This document concerns the helicase associated domain-containing protein from Streptomyces (the sequence shown may be one domain of it) and a 94-residue minibinder aimed at it.

Target sequence: MRRSQDELWERNMAAARQFHAREGHLRVGRQHREDVDGELLGLGSFISNARRRADKLSTERRDALTTLGMRW

Starting binder, which serves as the first baseline: MSKFEEKAKRILELYPGGRLKPLEELSDKEFKLVVDLFNDYWDSKEEPSDLIAMLFKDIFASATDEELEYFAMSAPEEIAEQADEYLEARRRRQ

Folding the sequences together gives this model.
Amino acid sequence: MRRSQDELWERNMAAARQFHAREGHLRVGRQHREDVDGELLGLGSFISNARRRADKLSTERRDALTTLGMRW
Amino acid sequence: MSKFEEKAKRILELYPGGRLKPLEELSDKEFKLVVDLFNDYWDSKEEPSDLIAMLFKDIFASATDEELEYFAMSAPEEIAEQADEYLEARRRRQ
Repeated sequence: MRRSQDELWERNMAAARQFHAREGHLRVGRQHREDVDGELLGLGSFISNARRRADKLSTERRDALTTLGMRW
Repeated sequence: MSKFEEKAKRILELYPGGRLKPLEELSDKEFKLVVDLFNDYWDSKEEPSDLIAMLFKDIFASATDEELEYFAMSAPEEIAEQADEYLEARRRRQ
């Protein structure tokens, strides 16, 4: 199964954008899974992991999450 | 014995010496068994037993950097933190 890191990031960002469009924020429960086109994505884990790995994210990626309401 | 411990023991019994061979050496079927165990654990949100912790150590020890990065972003926090620890340790060995 081949999925690049960029593809993985974009898939999780699609989940984050979908959640934000619906809820108006990005305070996602740790165990929340978001259904994106039939794929259940662990958005809660993604947000928690992104926060832990904030210093490893590019400025572009951190800004994208901040625009969606991410609190670091 | 939990269902994860039973599944983990079955996976380990398939390999001589009781250790999982490197992930890149697994057949597609064997790799699927490992991925299925990981996904089941991800869904359960249980803390690992000693057997499960040993299995995850073997998985992370043999995983590629790309696989560890996947776990570090997509796995439940406890597992993702361990994947990050393995990535950091690899950077130090270089």

Everything below is computed, not measured: the structures are predictions, and each effect is judged from the predicted binding interface.

## Round 1: Glu66Ser/Glu69Thr

Replacing Glu66 with Ser and Glu69 with Thr, both on helix 4 of the binder, gives a predicted loss, so the baseline stays as it is. In the baseline, Glu69 forms a salt bridge with target Arg53, while Glu66 only grazes target Gln5. Neither new residue is placed reliably against the target. Both replacements remove a negative charge, and losing the one that pairs with Arg53 probably matters, though the pair was not separated.

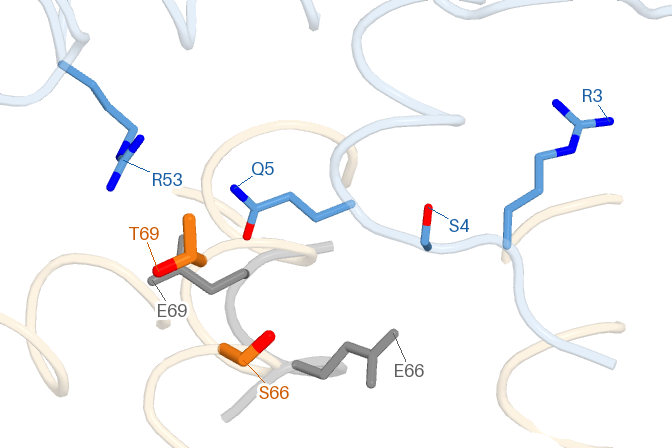
Close-up of Glu66Ser/Glu69Thr, with the old side chains in gray, the new ones in orange, and target residues Arg3, Ser4, Gln5 and Arg53 in blue. Dashes in these pictures mark polar contacts in a single prediction; the text counts only contacts that most of the models share.

## Round 2: Met73Glu/Asp84Glu

With Met73 changed to Glu on helix 4 and Asp84 changed to Glu on helix 5, predicted binding is reduced, and the baseline is kept. Met73 nestles against target Phe46, Asn49, Ala50 and Arg53, and its backbone hydrogen-bonds to Asn49. Asp84 forms salt bridges with target Arg52 and Arg53. The model is not sure of either replacement's position. A charged side chain is likely a poor substitute for methionine beside Phe46 and Ala50, but this round cannot say how much each change contributes.

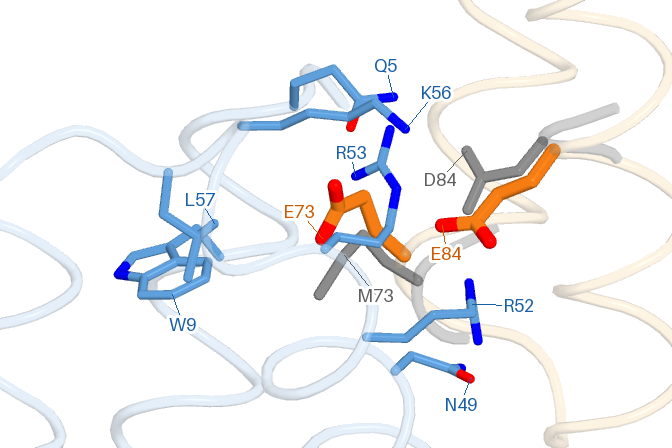
Close-up of Met73Glu/Asp84Glu, laid onto the earlier design's pose, with target residues Gln5, Trp9, Asn49, Arg52, Arg53, Lys56 and Leu57.

## Round 3: Lys45Arg

Lys45Arg, in a binder loop, leaves predicted binding unchanged, and the baseline is retained. Lys45 makes only a marginal contact with target Gln31, whereas Arg45 rests against it more fully. The positive charge is the same in both. The closer contact brings no predicted benefit, which suggests that this edge of the interface contributes little.

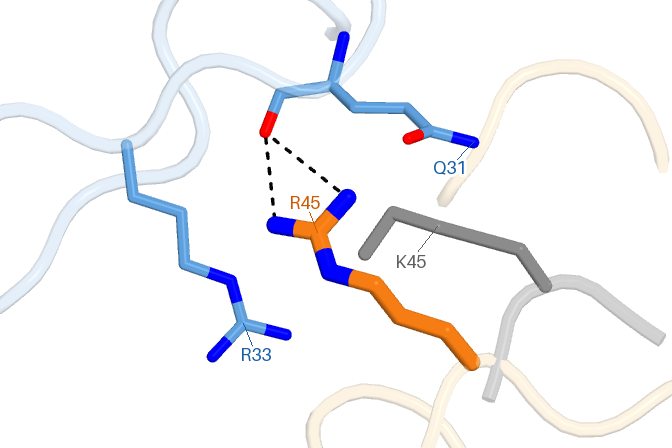
Close-up of Lys45Arg, with target residues Gln31 and Arg33.

## Round 4: Ala75Ser/Glu81Lys

Ala75Ser, in a loop, together with Glu81Lys, on helix 5, is predicted to be tolerated: the design scores level with the baseline, which is not replaced. Residue 75 hydrogen-bonds to target Asn49 through its backbone, and it does so as either alanine or serine. Residue 81 lies against target Arg52 before and after, even though its charge is reversed. The surviving contacts are consistent with the flat result, although two opposing effects could also cancel.

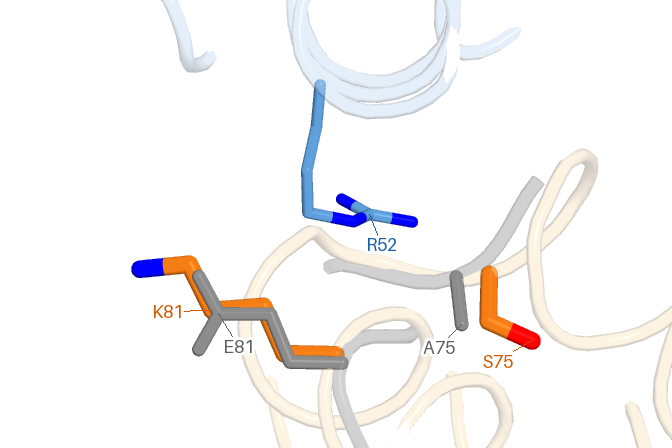
Close-up of Ala75Ser/Glu81Lys, with target residue Arg52.

## Round 5: Glu69Ser/Ala72Phe

The pair Glu69Ser/Ala72Phe, both on helix 4, is less likely to bind, by the model, and the baseline carries on. Glu69 again loses its salt bridge with target Arg53. Ala72 starts out touching Arg53 and hydrogen-bonding to target Arg52 through its backbone; the model cannot settle where Phe72 goes. The lost charge at 69 and the added bulk at 72 are both plausible causes, and nothing here separates them.

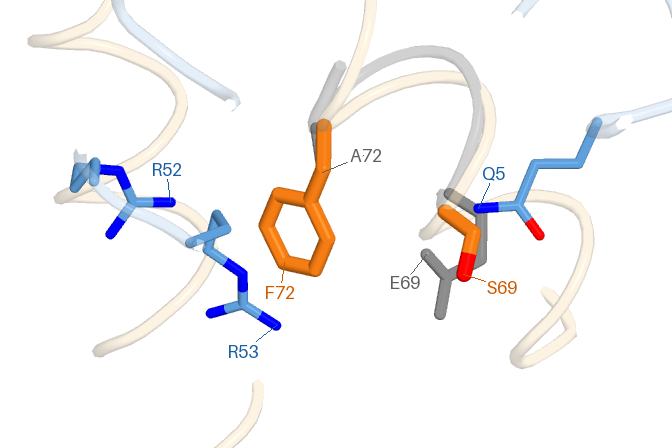
Close-up of Glu69Ser/Ala72Phe, with target residues Gln5, Arg52 and Arg53.

## Round 6: Lys45Glu/Tyr70Asn

Lys45Glu in the loop and Tyr70Asn on helix 4 together leave predicted binding about where it was, so the baseline does not move. Glu45 has no lasting contact with the target, in place of the slight one Lys45 had with Gln31. Tyr70 sits against target Leu8; Asn70 touches both Leu8 and Gln5. Farther off, binder Arg91 no longer comes close to the like-charged Lys56 of the target. Residue 70 evidently does not need its aromatic ring to keep a contact here.

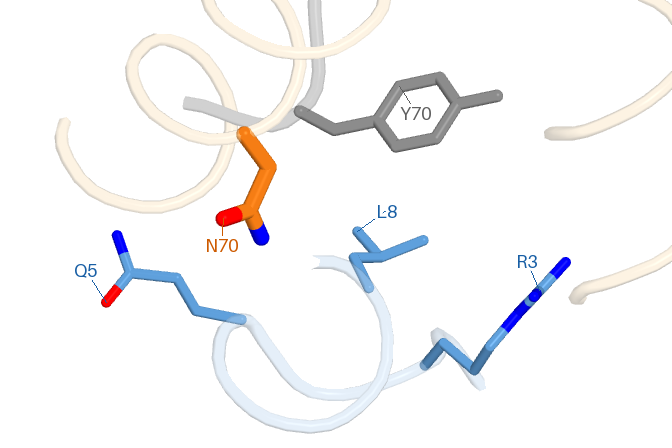
Close-up of Tyr70Asn, with target residues Arg3, Gln5 and Leu8.

## Round 7: Ser74Lys

Ser74Lys, near the end of helix 4, is predicted to be damaging, and the baseline is unchanged. Ser74 lightly touches target Leu8, Asn12 and Asn49. Lys74 has no position the model trusts. Serine is small and neutral, lysine long and charged, so either size or charge may be the problem at this spot.

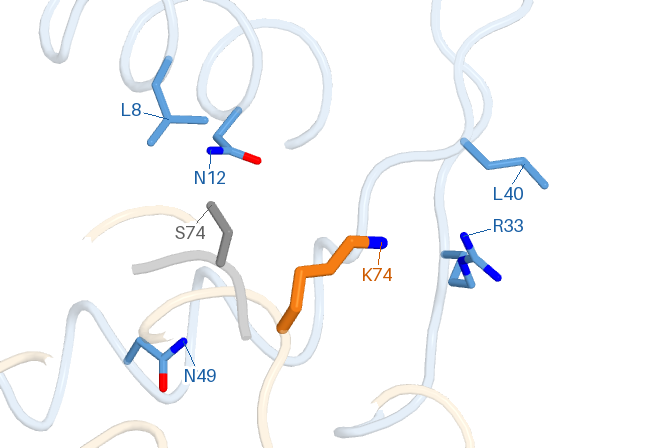
Close-up of Ser74Lys, laid onto the earlier design's pose, with target residues Leu8, Asn12, Arg33, Leu40 and Asn49.

## Round 8: Asp84Glu

Asp84Glu, now tried alone on helix 5, makes predicted binding weaker, and the baseline remains. Asp84 bridges target Arg52 and Arg53 and also lies against Arg53. Glutamate carries the same negative charge on a side chain one carbon longer, yet the model has no confidence in how it meets the target. Since the charge is kept, the extra length is the likelier culprit.

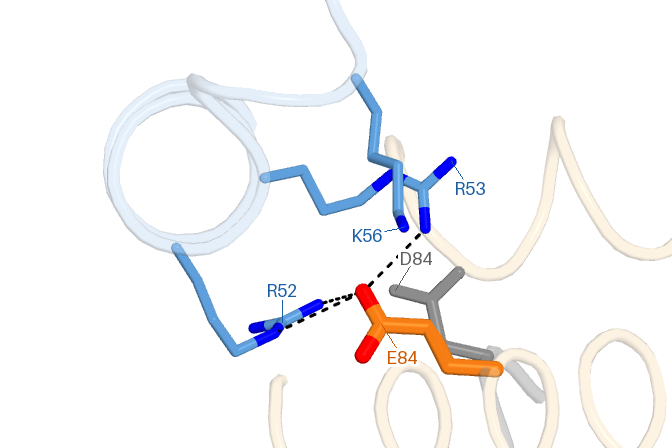
Close-up of Asp84Glu, with target residues Arg52, Arg53 and Lys56.

## Round 9: Ala80Tyr

Ala80Tyr, on helix 5, brings a predicted loss, and the baseline stands. Ala80 only brushes target Asn49 and Arg52. The much larger tyrosine cannot be placed with confidence. A small residue probably suits this close approach better than a bulky ring.

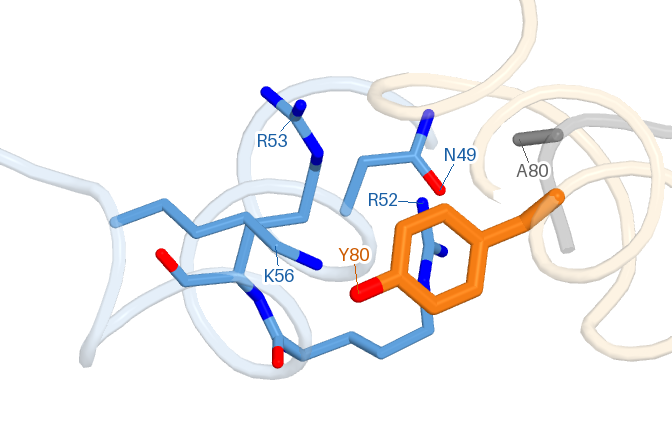
Close-up of Ala80Tyr, laid onto the earlier design's pose, with target residues Asn49, Arg52, Arg53 and Lys56.

## Round 10: Arg91Asp

Arg91Asp, toward the far end of helix 5, has no clear predicted effect, and the baseline is kept. Arg91 sits near target Lys56, positive beside positive. Asp91 removes that clash of charges but forms no steady contact of its own. The repulsion therefore seems to cost little in the model, and an opposite charge placed nearby is not enough for a gain.

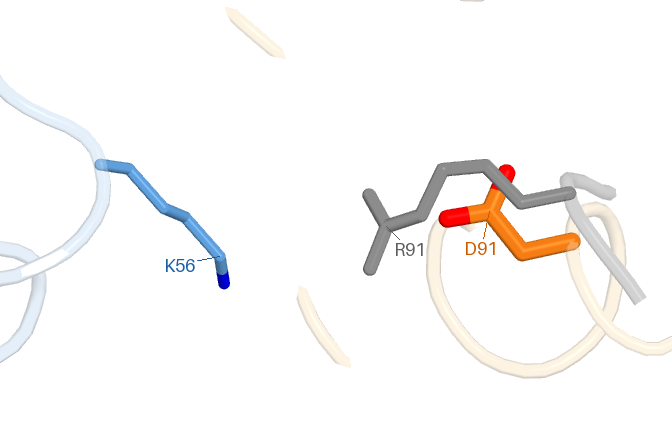
Close-up of Arg91Asp, with target residue Lys56.

## Round 11: Asn39Trp

Asn39Trp, on helix 2, gives a large predicted gain and becomes the new baseline. Asn39 has no steady contact with the target, whereas Trp39 lies against target Arg33 and Gly42. Elsewhere, binder Trp42 now touches target Arg30, and the backbone of binder Glu77 hydrogen-bonds to target Ser45. A broad aromatic side chain likely gains by covering surface that asparagine left unused.

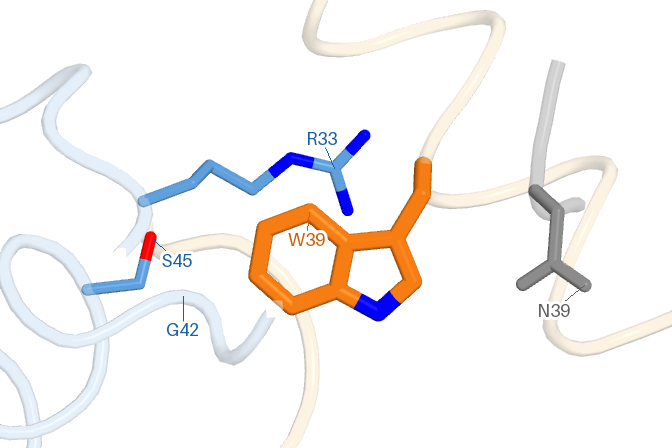
Close-up of Asn39Trp, with target residues Arg33, Gly42 and Ser45.

## Round 12: Ser74Asn

Made on the Trp39 design, Ser74Asn is predicted to be advantageous, and it is carried forward as the baseline. Ser74 barely meets target Leu8 and Asn49; Asn74 makes a fuller contact with Leu8. In exchange, binder Met73 loses its contacts with target Trp9 and Arg53. Asparagine is somewhat larger than serine but still neutral, which may suit the site, though the mixed changes in contacts do not fully explain the gain.

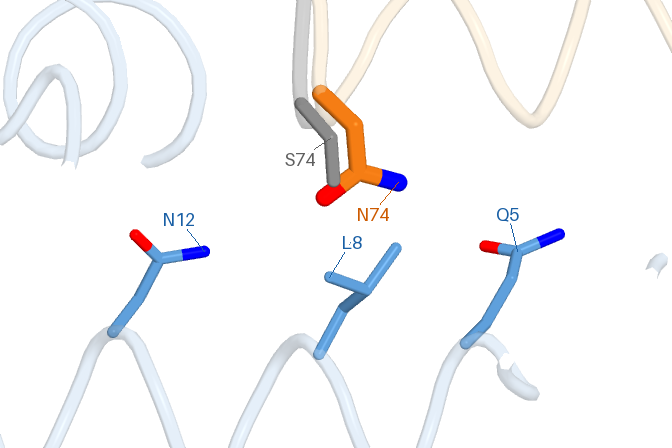
Close-up of Ser74Asn, with target residues Gln5, Leu8 and Asn12.

## Round 13: Glu77Arg/Asp84Glu

Glu77Arg and Asp84Glu, both on helix 5, cause a large predicted loss together, so the baseline holds. Glu77 forms a salt bridge with target Arg30 and hydrogen-bonds to Ser48, while its backbone hydrogen-bonds to Ser45. Asp84 again pairs with Arg52 and Arg53. Neither replacement is confidently placed. Arginine at 77 would set positive against positive at Arg30, a likely penalty, while Asp84Glu was already unfavorable by itself in the earlier design.

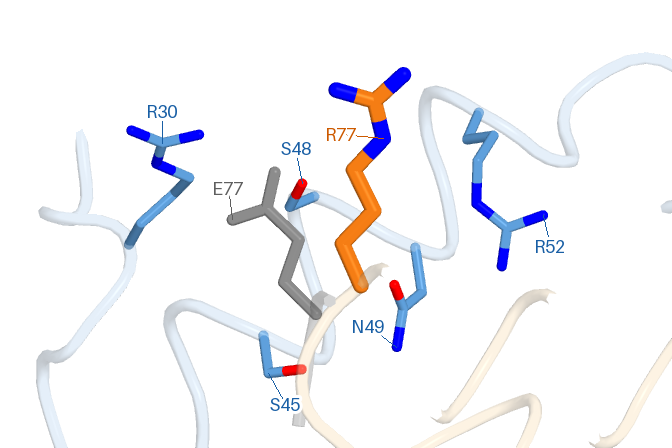
Close-up of Glu77Arg, with target residues Arg30, Ser45, Ser48, Asn49 and Arg52.

## Round 14: Glu77Asp/Asp84Glu

Glu77Asp with Asp84Glu also leaves the design much less likely to bind, by the model, and the baseline is not changed. Both positions keep their negative charge: one side chain becomes shorter, the other longer. Even so, the model no longer places either one dependably against the target arginines. Charge alone seems insufficient, and side-chain length probably matters too, but the share due to Glu77Asp is not isolated.

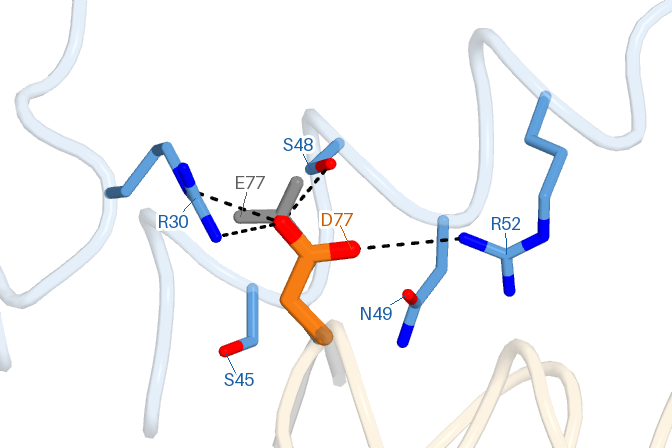
Close-up of Glu77Asp, with target residues Arg30, Ser45, Ser48, Asn49 and Arg52.

## Round 15: Asn74Arg

Asn74Arg, on helix 4, makes predicted binding far weaker, and Asn74 stays in the baseline. Both residues touch target Leu8, so the listed contact does not explain the drop. Arginine, like the lysine tried here before, is long and positively charged, and one or both of those traits may be what the site disfavors.

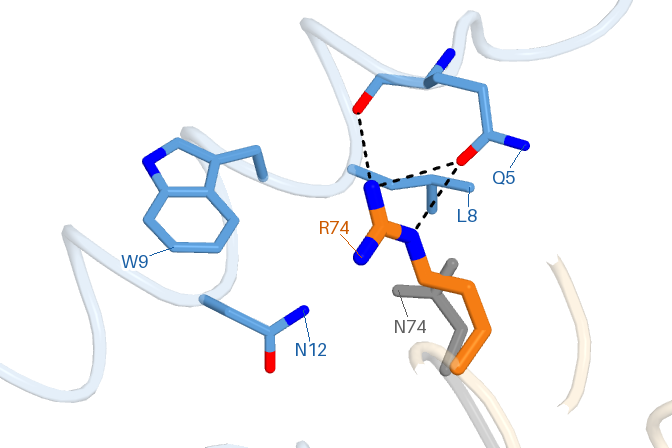
Close-up of Asn74Arg, with target residues Gln5, Leu8, Trp9 and Asn12.

## Round 16: Val34Ile/Tyr70Lys

Val34Ile, on helix 2, and Tyr70Lys, on helix 4, together yield a predicted gain, and the pair enters the baseline. Residue 34 has no steady target contact in either form. Tyr70 lies against target Gln5; Lys70 keeps that contact and adds a side-chain hydrogen bond to the backbone of Arg3. Nearby, the backbone of binder Glu69 now hydrogen-bonds to Gln5, and Asn74 hydrogen-bonds to Gln5 and Asn12. The added polar contacts may account for the gain, but Val34Ile was not tested separately.

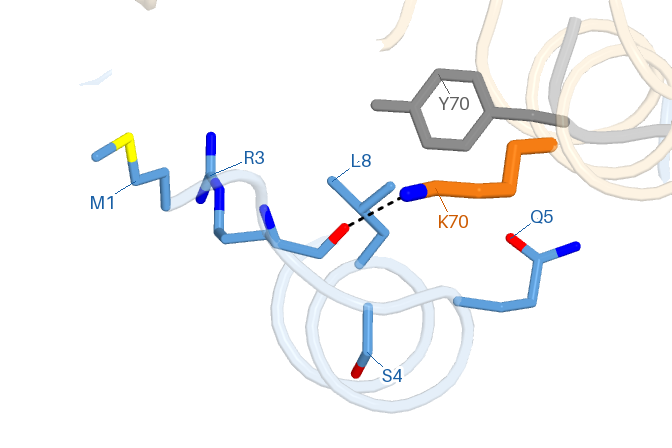
Close-up of Tyr70Lys, with target residues Met1, Arg3, Ser4, Gln5 and Leu8.

## Round 17: Glu24Val/Glu69Val

Glu24Val, in a loop, and Glu69Val, on helix 4, are predicted to be highly damaging as a pair, and the baseline is left alone. Glu24 barely reaches target Arg2. Glu69 holds its salt bridge with Arg53 and its backbone hydrogen bond to Gln5. Neither valine has a trustworthy placement. Valine cannot supply the negative charge that faces Arg53, a likely part of the loss, although Glu24Val may also contribute.

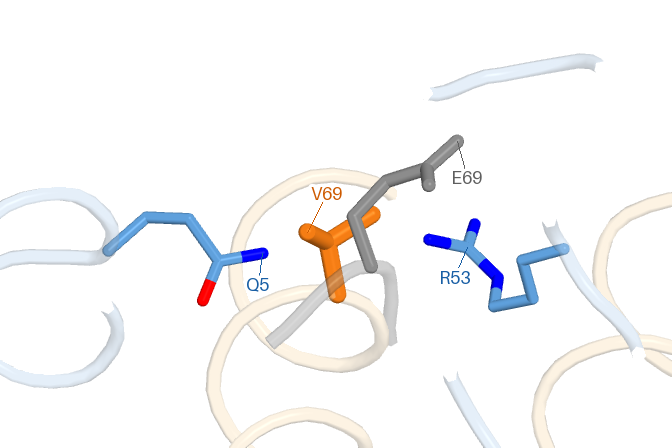
Close-up of Glu69Val, laid onto the earlier design's pose, with target residues Gln5 and Arg53.

## What this target wants from a binder

The best design overall is the baseline from round 16, which carries Val34Ile, Asn39Trp, Tyr70Lys and Ser74Asn. Its predicted binding is far stronger than that of the starting design.

Final binder sequence: MSKFEEKAKRILELYPGGRLKPLEELSDKEFKLIVDLFWDYWDSKEEPSDLIAMLFKDIFASATDEELEKFAMNAPEEIAEQADEYLEARRRRQ

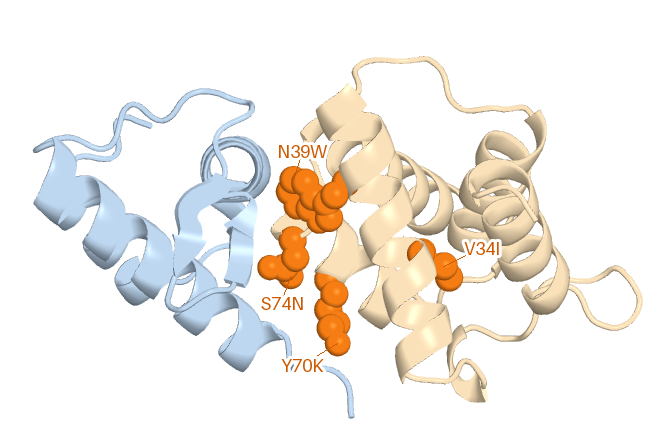
The whole final complex, with the target in pale blue, the binder in pale orange, and the side chains that differ from the start as orange spheres.

The target presents many arginines, and the predictions favor meeting them with well-placed acids. In the final model, binder Asp43 pairs with Arg33, Glu69 with Arg53, Glu77 with Arg30, and Asp84 with Arg52 and Arg53. Position 84 has the clearest support: aspartate is preferred to glutamate even though the charge is the same. Glutamate is the best choice seen at 69 and 77, but every alternative there was tested alongside another replacement. Asp43 was never varied.

On helix 2, a large aromatic residue is favored at 39, where tryptophan covers Arg33, Gly42 and Ser45. Trp42 lies beside it, against Arg30 and Gln31. On helix 4, Met73 offers a hydrophobic side chain to Trp9, Phe46, Ala50 and Leu57; a charged residue looks unwise there, though that was tested only in a pair.

Position 74 favors a small, neutral, polar side chain, asparagine over serine, and disfavors lysine and arginine. Lysine at 70 appears useful for reaching the backbone of Arg3, with the credit shared with Val34Ile. Ala80 should stay small, and Ala72 probably should too. The backbones of residues 72, 73 and 75 also hydrogen-bond to the target, so the path of the chain there is worth preserving.

Positions 45 and 91 look permissive, as do 75 and 81 when changed together, so they are weaker places to seek a gain. The predictions favor filling unused surface with a suitable side chain, as at 39, while leaving established arginine pairings intact.